The target is a phage integrase SAM-like domain-containing protein from Bacillales, and the sequence shown may be just one domain of it. The site is a largely helical surface bordered by loops, and the binder is a 121-residue nanobody.

Target sequence: MELAKGEGKELAHRGTTFADFFEHWIYLVKVNDVKETTFQNYVRTLGIVRNLFQDIQLKDLNDIVVQKKIDEYAKTHSRKTTHEVLRKIKTSLRDAYARGYIANDFARLVKTRGENPPK

Starting nanobody: QVQLVESGGGSVQAGGSLRLSCAASGVTGSILGMGWFRQAPGKQREFVAAILPGSGGTYYADSVKGRFTITRDNAKNTMYLQMDSLKPEDTAVYYCNAEIQEGPYDTSIYWGQGTQVTVSS

Folding the sequences together gives this model.
Amino acid sequence: MELAKGEGKELAHRGTTFADFFEHWIYLVKVNDVKETTFQNYVRTLGIVRNLFQDIQLKDLNDIVVQKKIDEYAKTHSRKTTHEVLRKIKTSLRDAYARGYIANDFARLVKTRGENPPK
Amino acid sequence: QVQLVESGGGSVQAGGSLRLSCAASGVTGSILGMGWFRQAPGKQREFVAAILPGSGGTYYADSVKGRFTITRDNAKNTMYLQMDSLKPEDTAVYYCNAEIQEGPYDTSIYWGQGTQVTVSS
């Protein structure tokens, strides 16, 4: 009898988290596509993605989850900053779809909502 | 099952060299890209170097340019990182990763378990 093998310590296949995908994508895919200054903005966005999405797996992501996280971010950041962060996230998710990480191209359903009228 | 195994880590004096290897096994599809990342205690994982299978383009973090060289042996599904002129700030656990597509909708990122590199002053 295989007693402790696989028990609690099993190396079950972990899906790719969105944060790990984003990290790989910026350094192994995006680094060729943009100028250095633009690339540094993607590096900054990786930090935001880690904080906001933590260990959420890419296969568990959908437009509702992404929309909720961006709306939470918008509560403490400007509309412009939120839009620029969301744009990079959407670009990465469209590439995730094109590269076969996810089965649905849901990124196009996520919108930058108008945050508050001016006061 | 896809596995990535790093080897070649160890302890070395500043100015020394080490060569890391990352061997991929159990691959039934295509390896789209491979890279090296590192993590020092209490710090976030950072990019070190990458190599792409198509163009063979290589990319390095500014902190290692001119000192580290990444190469790949496609016949063995193995990637190497030659590390020369090592500095104490290079001390970290080094991880390889690979983007592997095993079907049209079956792409994932795989990580190795890491190998320790320690550089003494």
């Amino acid at each position: 009898m295989e007693l402790a093998k696989g028990e609690g310590k099993e190396l079950a296949h972990r899906g790719t988290t969105f944060a790990d995908f984003f990290e790989h994508w910026i350094y192994l895919v995006k680094v060729n596509d943009v100028k250095e200054t633009t690339f540094q903005n993607y590096v900054r966005t990786l930090g935001i993605v880690r904080n906001l999405f933590q260990d959420i797996q890419l296969k568990d992501l959908n437009d509702i989850v992404v929309q909720k996280k961006i709306d939470e971010y918008a509560k403490t950041h400007s509309r412009k900053t939120t839009h620029e962060v969301l744009r990079k996230i959407k670009t990465s998710l469209r590439d995730a779809y094109a590269r076969g990480y996810i089965a649905n191209d849901f990124a196009r359903l996520v919108k930058t909502r108008g945050e508050n009228p001016p006061k | 099952q896809v596995q990535l195994v790093e080897s070649g880590g160890g302890s070395v004096q500043a100015g020394g060299s080490l060569r890391l290897s990352c061997a991929a096994s159990g691959v039934t599809g295509s390896i789209l890209g491979m890279g090296w990342f590192r993590q020092a205690p209490g710090k976030q994982r950072e990019f070190v170097a990458a190599i792409l299978p198509g163009s063979g383009g290589t990319y390095y973090a500014d902190s290692v340019k001119g000192r580290f060289t990444i190469t790949r042996d496609n016949a063995k599904n193995t990637m190497y990182l030659q590390m020369d002129s090592l500095k104490p700030e290079d001390t970290a656990v080094y991880y390889c990763n690979a983007e592997i597509q095993e079907g049209p909708y079956d792409t994932s990122i795989y990580w190795g378990q890491g190998t320790q590199v320690t550089v003494s002053s």

All structures and binding outcomes here are computed; none is measured. Numbering runs sequentially along each chain, without an antibody scheme, and every mutation is in the binder. The starting design's only steady contact is between its framework Phe47 and target Tyr27.

Trial 1, p.Leu52Ser/p.Pro53Trp/p.Glu99Phe/p.Ser108Asp, comes out behind the starting design in the prediction. None of these CDR2 and CDR3 positions has a steady contact beforehand, and the variant cannot be placed reliably, so the contacts offer no explanation.

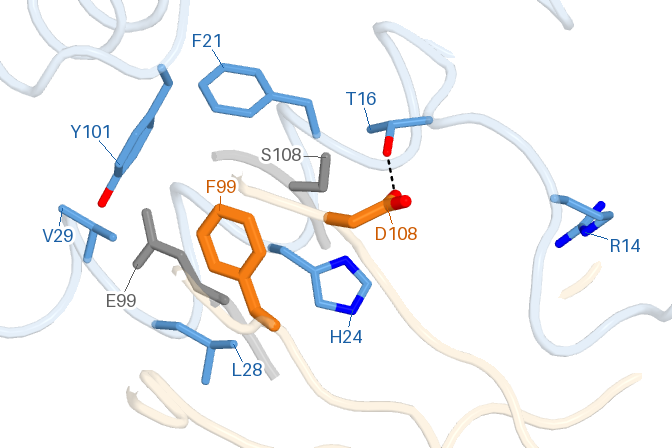
Binder p.Glu99Phe/p.Ser108Asp near target Phe21, His24 and Tyr101, with old side chains gray, new ones orange and target residues blue. These views use one predicted model apiece and draw its polar contacts as dashes; only those that persist from model to model count as bonds in the text.

Trial 2, p.Leu52Phe/p.Tyr105Trp, is predicted to be tolerated, leaving the design about level. The binder shifts, and both positions acquire partners: Phe52 (CDR2) lies against target Glu23, Tyr27 and Leu46, and Trp105 (CDR3) against target Asn51, Leu52, Glu72, Tyr73 and His77. The added aromatic contact brings no net gain, and the starting design stays.

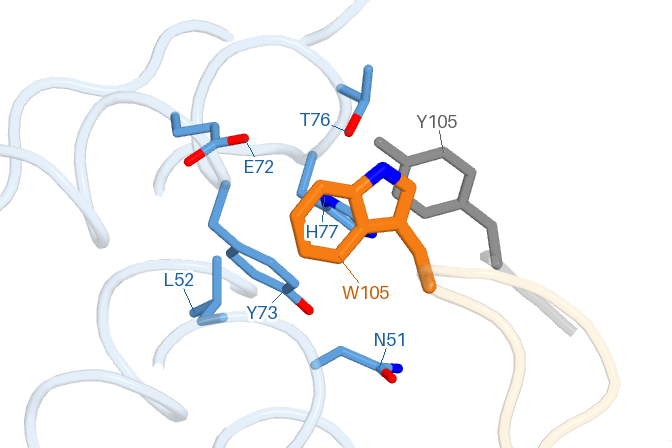
Binder p.Tyr105Trp near target Asn51, Tyr73 and His77, with the old binder overlaid on the new pose.

In trial 3, p.Leu52Phe/p.Gln101Arg/p.Pro104Ser/p.Ile109Trp, computed binding goes down sharply. The original residues make no steady contacts, and the variant has no dependable pose. Phe52 was tolerated in trial 2, which casts some suspicion on the CDR3 mutations.

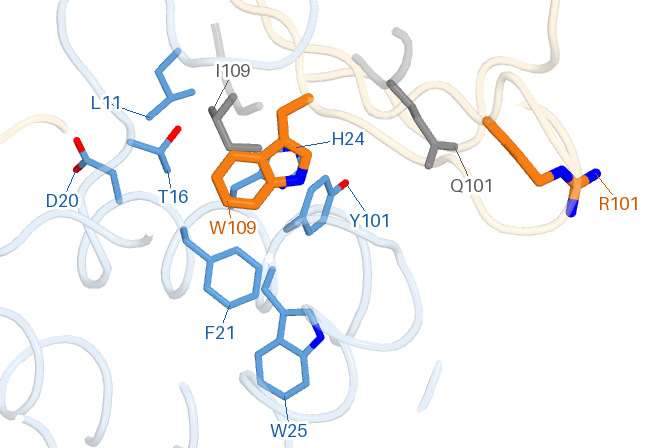
Binder p.Gln101Arg/p.Ile109Trp near target Phe21, His24 and Tyr101.

Trial 4, p.Gly35Tyr/p.Tyr105Glu, is less likely to bind, by the model. It adds a ring in CDR1 and a negative charge in CDR3, at positions lacking steady contacts. The resulting placement is too uncertain to show which matters.

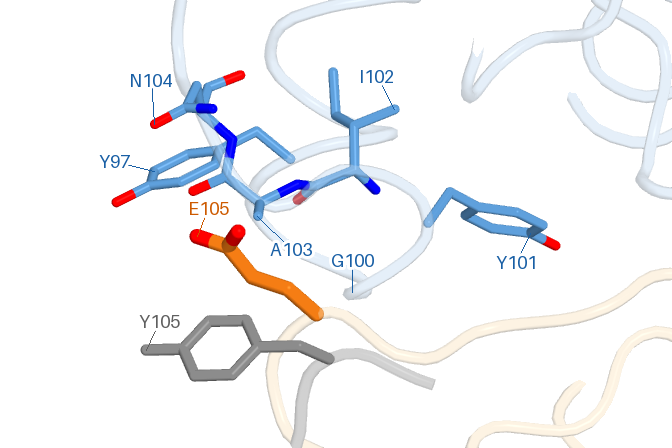
Binder p.Tyr105Glu near target Tyr97 and Ile102, overlaid on the earlier design's pose.

Trial 5, p.Thr107Val, is predicted to be severely damaging. CDR3 Thr107 has no steady partner, yet replacing its hydroxyl with a methyl leaves the binder without a credible pose. Since the two residues are similar in size, the hydroxyl may matter, perhaps for the loop's shape.

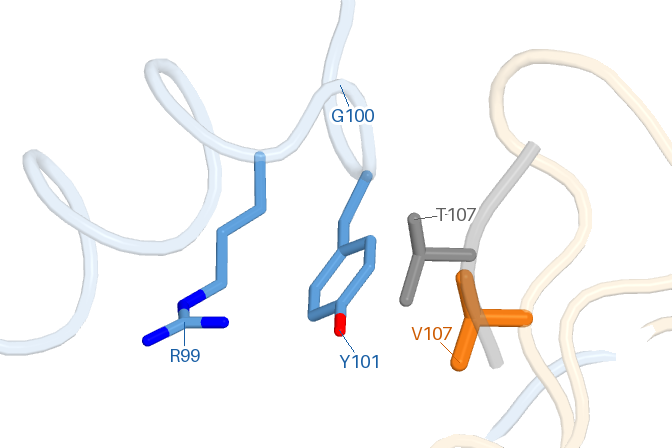
Binder p.Thr107Val beside target Arg99, Gly100 and Tyr101.

With p.Ala50Met/p.Thr107Leu, trial 6 comes out behind in the prediction. CDR2 Ala50 originally just grazes target Tyr27, and the variant finds no clear placement. Crowding at binder position 50 and loss of the hydroxyl at 107 are both possible causes.

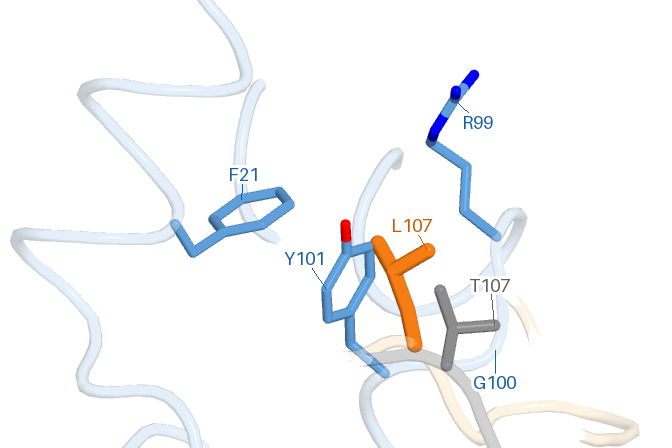
Binder p.Thr107Leu near target Arg99 and Tyr101, overlaid on the earlier design's pose.

Trial 7, p.Leu32Phe/p.Thr107Gly, is much less likely to bind, by the model. Neither CDR1 Leu32 nor Thr107 has a steady contact to lose, and the new pose is unreliable. Glycine again removes the hydroxyl and may loosen CDR3, although its effect is not isolated.

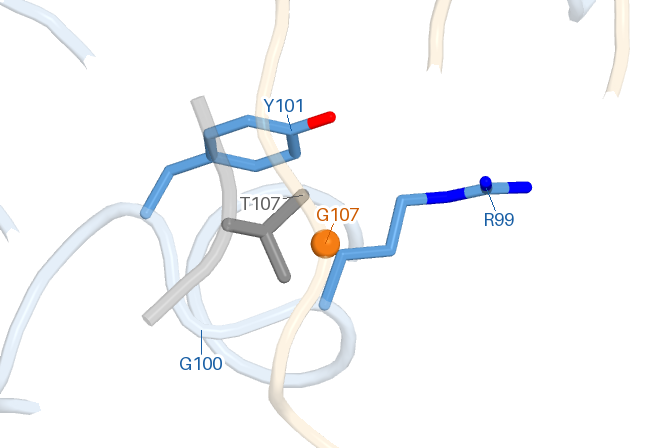
Binder p.Thr107Gly beside target Arg99, Gly100 and Tyr101.

In trial 8, p.Ala50Phe, computed binding goes down steeply. Alanine's light touch on target Tyr27 gives way to an unresolved pose. Taken with the methionine variant, this suggests there is little room at binder position 50.

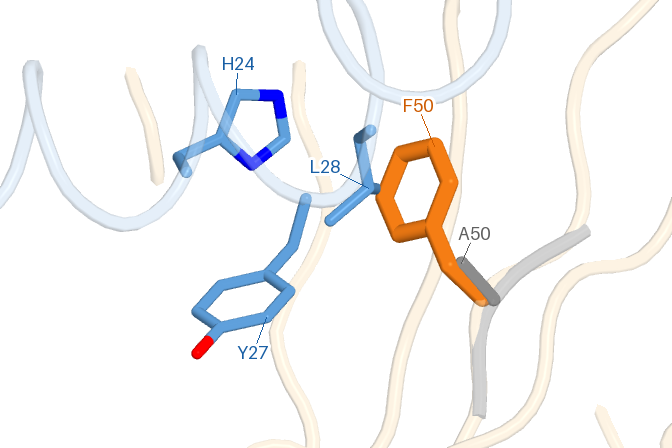
Binder p.Ala50Phe near target His24, Tyr27 and Leu28, overlaid on the earlier design's pose.

Trial 9, p.Tyr59Ile/p.Asn97Asp/p.Tyr105Arg/p.Ser108Gln, is predicted to be advantageous and becomes the best design so far. The binder shifts, bringing these previously unengaged positions to the target. Ile59 (CDR2) rests on target Val31. In CDR3, Asp97 hydrogen-bonds to target His24, Arg105 lies along target Tyr97 and hydrogen-bonds to it, backbone included, and Gln108 brushes target Gly15, Thr16 and Tyr101. Binder Gln44 also gains a hydrogen bond to target Arg50, and binder Ile109 meets target Phe21. Pairing hydrophobic groups while satisfying polar ones plausibly helps, but no single mutation can be credited.

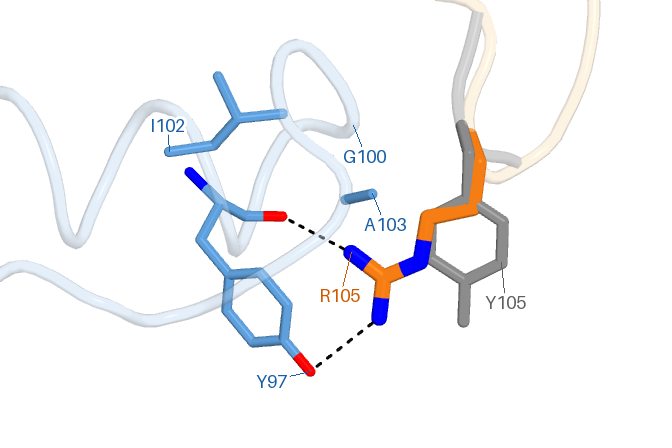
Binder p.Tyr105Arg beside target Tyr97, Gly100 and Ile102.

Trial 10 adds p.Leu32Phe/p.Thr107Ser and comes out ahead in the prediction, so both are kept. Phe32 reaches target Val29 and Arg99, where leucine had no steady contact. Thr107 had been hydrogen-bonding to the backbone of target Arg99 and Gly100; Ser107 keeps a hydroxyl, pairs backbone to backbone with that Arg99 and stays against target Tyr101. Binder Glu99 gains a hydrogen bond to target His24, and binder Arg105 one to the backbone of target Ile102, while those from binder Gln44 and Gln101 are lost. Either mutation could underlie the gain.

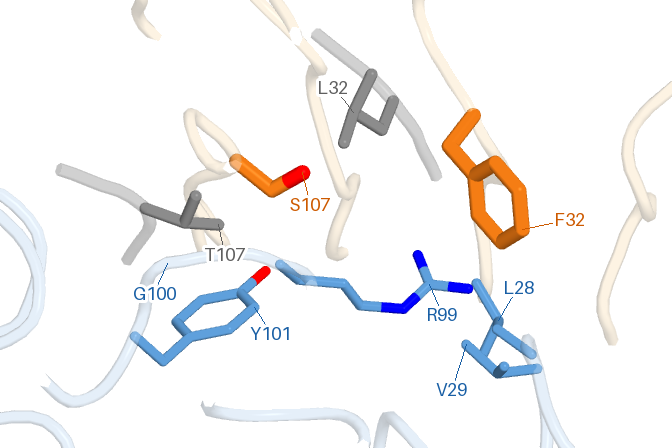
Binder p.Leu32Phe/p.Thr107Ser near target Val29, Arg99 and Tyr101.

Trial 11, p.Ile59Leu, is more likely to bind, by the model, and is carried forward. Both isomers sit against target Val31, so the contacts do not explain the difference. Leucine, which branches farther from the backbone, may simply fit better.

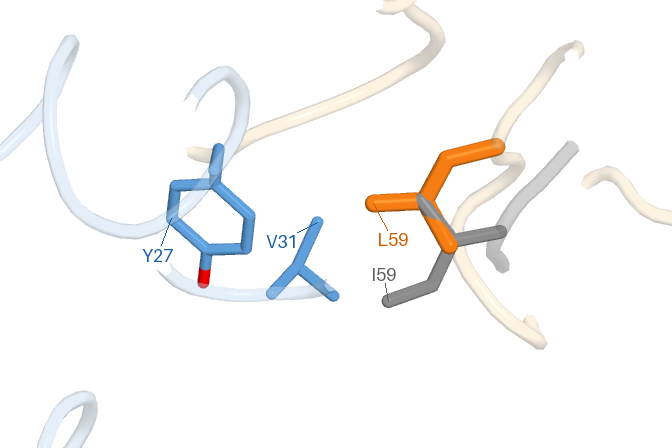
Binder p.Ile59Leu beside target Tyr27 and Val31.

Trial 12, p.Arg105Phe, comes out far behind the best design so far in the prediction. Arginine hydrogen-bonds to the backbone of target Tyr97 and Ile102 and lies against target Tyr97 and Gly100. Phenylalanine's ring cannot donate such bonds, which may be why the variant lacks a convincing pose.

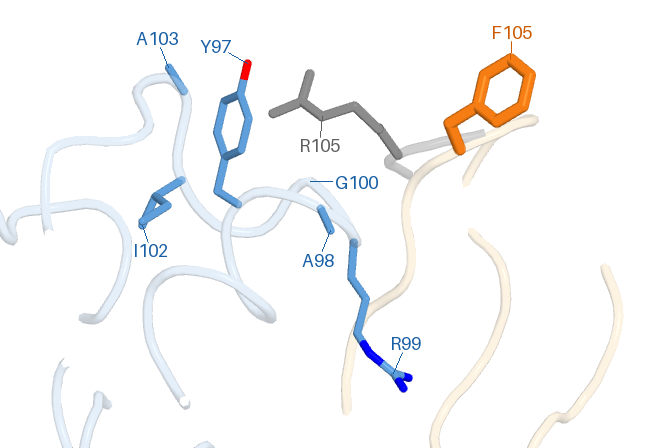
Binder p.Arg105Phe near target Tyr97 and Ile102, overlaid on the earlier design's pose.

For trial 13, p.Phe32Val/p.Leu59Pro/p.Asp97Ala/p.Ile109Phe, computed binding goes down greatly. Val32 only skims target Arg99, and Pro59 still meets target Val31. Ala97 cannot keep aspartate's hydrogen bond to target His24, and binder Glu99 loses its bond there too. Phe109 adds target Leu28 to isoleucine's contacts with target Phe21, His24 and Tyr101, while binder Ala50 loses Leu28. The extra aromatic contact, with small gains elsewhere, apparently fails to offset these losses.

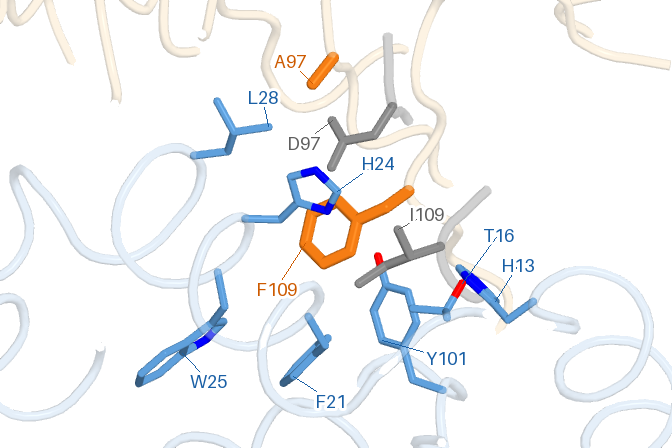
Binder p.Asp97Ala/p.Ile109Phe near target Phe21, His24 and Leu28.

Trial 14, p.Leu59Tyr/p.Glu99Met, is predicted to be damaging. In a shifted pose, Tyr59 keeps target Val31, reaches target Phe39 and hydrogen-bonds to target Glu36. Binder Glu99 had hydrogen bonds to target His24 and Tyr101 and a salt bridge to target Arg99; methionine trades them for nonpolar contact with target Phe21, His24, Trp25, Leu28 and Tyr101. Framework Arg45 also loses its salt bridge to target Asp20. The lost polar pairings may outweigh the broader contact.

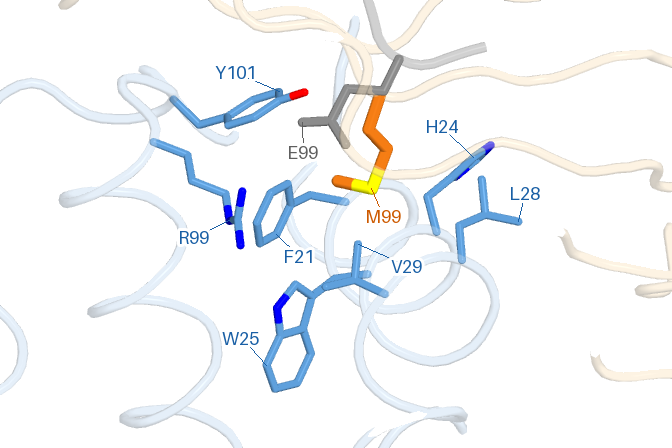
Binder p.Glu99Met near target His24, Arg99 and Tyr101.

Trial 15, p.Gly33Tyr/p.Gly35Asp/p.Leu52Val/p.Ser107Lys, is far less likely to bind, by the model. Beforehand, both CDR1 glycines lie close to target Leu28, binder Leu52 covers target Leu28 and Val31, and Ser107 adjoins target Arg99. The variant cannot be positioned with confidence. Crowding around Leu28, a shorter side chain at binder position 52, or lysine's charge near Arg99 could each contribute.

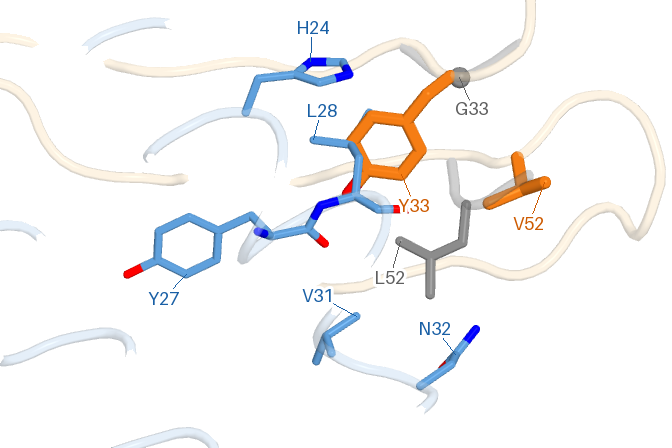
Binder p.Gly33Tyr/p.Leu52Val near target Leu28 and Val31, overlaid on the earlier design's pose.

In trial 16, p.Ala50Phe/p.Leu52Phe, the design comes out well behind in the prediction. Binder Ala50 and Leu52 both rest on target Leu28, with Leu52 also on target Val31, and no trustworthy pose survives their replacement. Phe50 is the likelier cause, since it did harm alone in trial 8 while Phe52 was tolerated in trial 2, though both tests used the starting design.

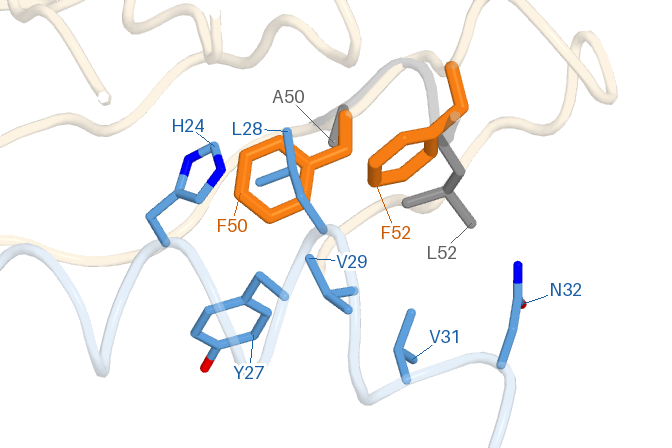
Binder p.Ala50Phe/p.Leu52Phe near target Tyr27, Leu28 and Val31, overlaid on the earlier design's pose.

Trial 17, p.Pro53Thr/p.Gly56Glu/p.Leu59Ser/p.Arg105Pro, is predicted to be highly damaging. CDR2 positions 53 and 56 lose their faint contacts with target Leu28 and Asn32, respectively. Ser59 stays on target Val31 and hydrogen-bonds to the backbone of target Tyr27. Pro105 touches target Ile102 but lacks arginine's hydrogen bonds, and binder Asp106 loses its backbone pairing with target Arg99. Binder Asp62 also approaches the like charge of target Glu36. A weaker CDR3 hold, as in trial 12, is a plausible part of the loss.

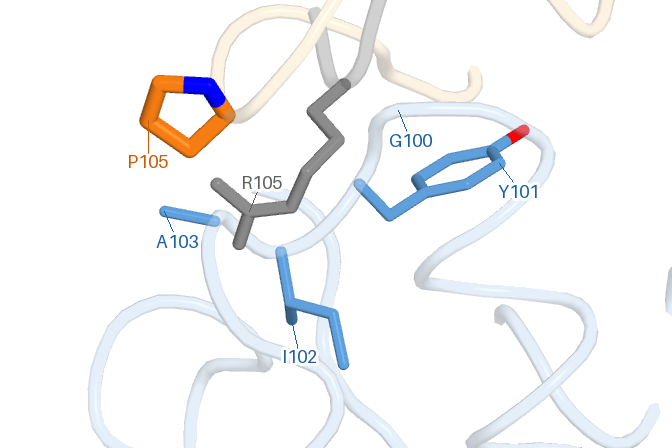
Binder p.Arg105Pro near target Gly100 and Ile102, with the old binder overlaid on the new pose.

The best design overall is that of trial 11, carrying p.Leu32Phe/p.Tyr59Leu/p.Asn97Asp/p.Tyr105Arg/p.Thr107Ser/p.Ser108Gln. It comes out far ahead of the start in the prediction, with a moderately confident interface.

Final nanobody: QVQLVESGGGSVQAGGSLRLSCAASGVTGSIFGMGWFRQAPGKQREFVAAILPGSGGTLYADSVKGRFTITRDNAKNTMYLQMDSLKPEDTAVYYCDAEIQEGPRDSQIYWGQGTQVTVSS

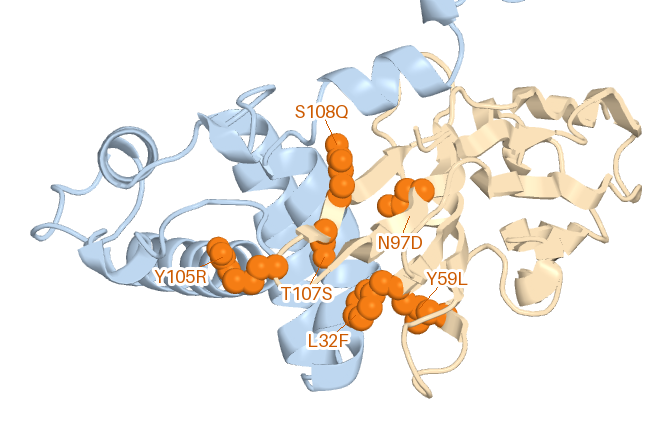
The whole final complex, with the target pale blue, the binder pale orange and side chains that differ from the start as orange spheres.

Against this target, the predictions favor a polar CDR3 beside a compact hydrophobic patch. In the binder, that means Arg105 donating hydrogen bonds to the target backbone at Tyr97 and Ile102, acidic residues at 97 and 99 facing target His24, and a small hydroxyl-bearing residue at 107, whose backbone joins that of Asp106 in pairing with target Arg99. The nonpolar contacts come from binder Ala50 and Leu52 on target Leu28, Leu59 on target Val31, Phe32 against target Arg99, and Ile109 against target Phe21 and Tyr101. The framework contributes Phe47 on target Tyr27, Phe37 on target Leu28, and Arg45 in salt bridges with target Asp20 and Glu23. The predictions disfavor bulk at binder position 50, loss of the hydroxyl at 107 and replacement of Arg105. Exchanging the acids at 97 and 99 for nonpolar residues also looks unfavorable, although that was tried only alongside other mutations.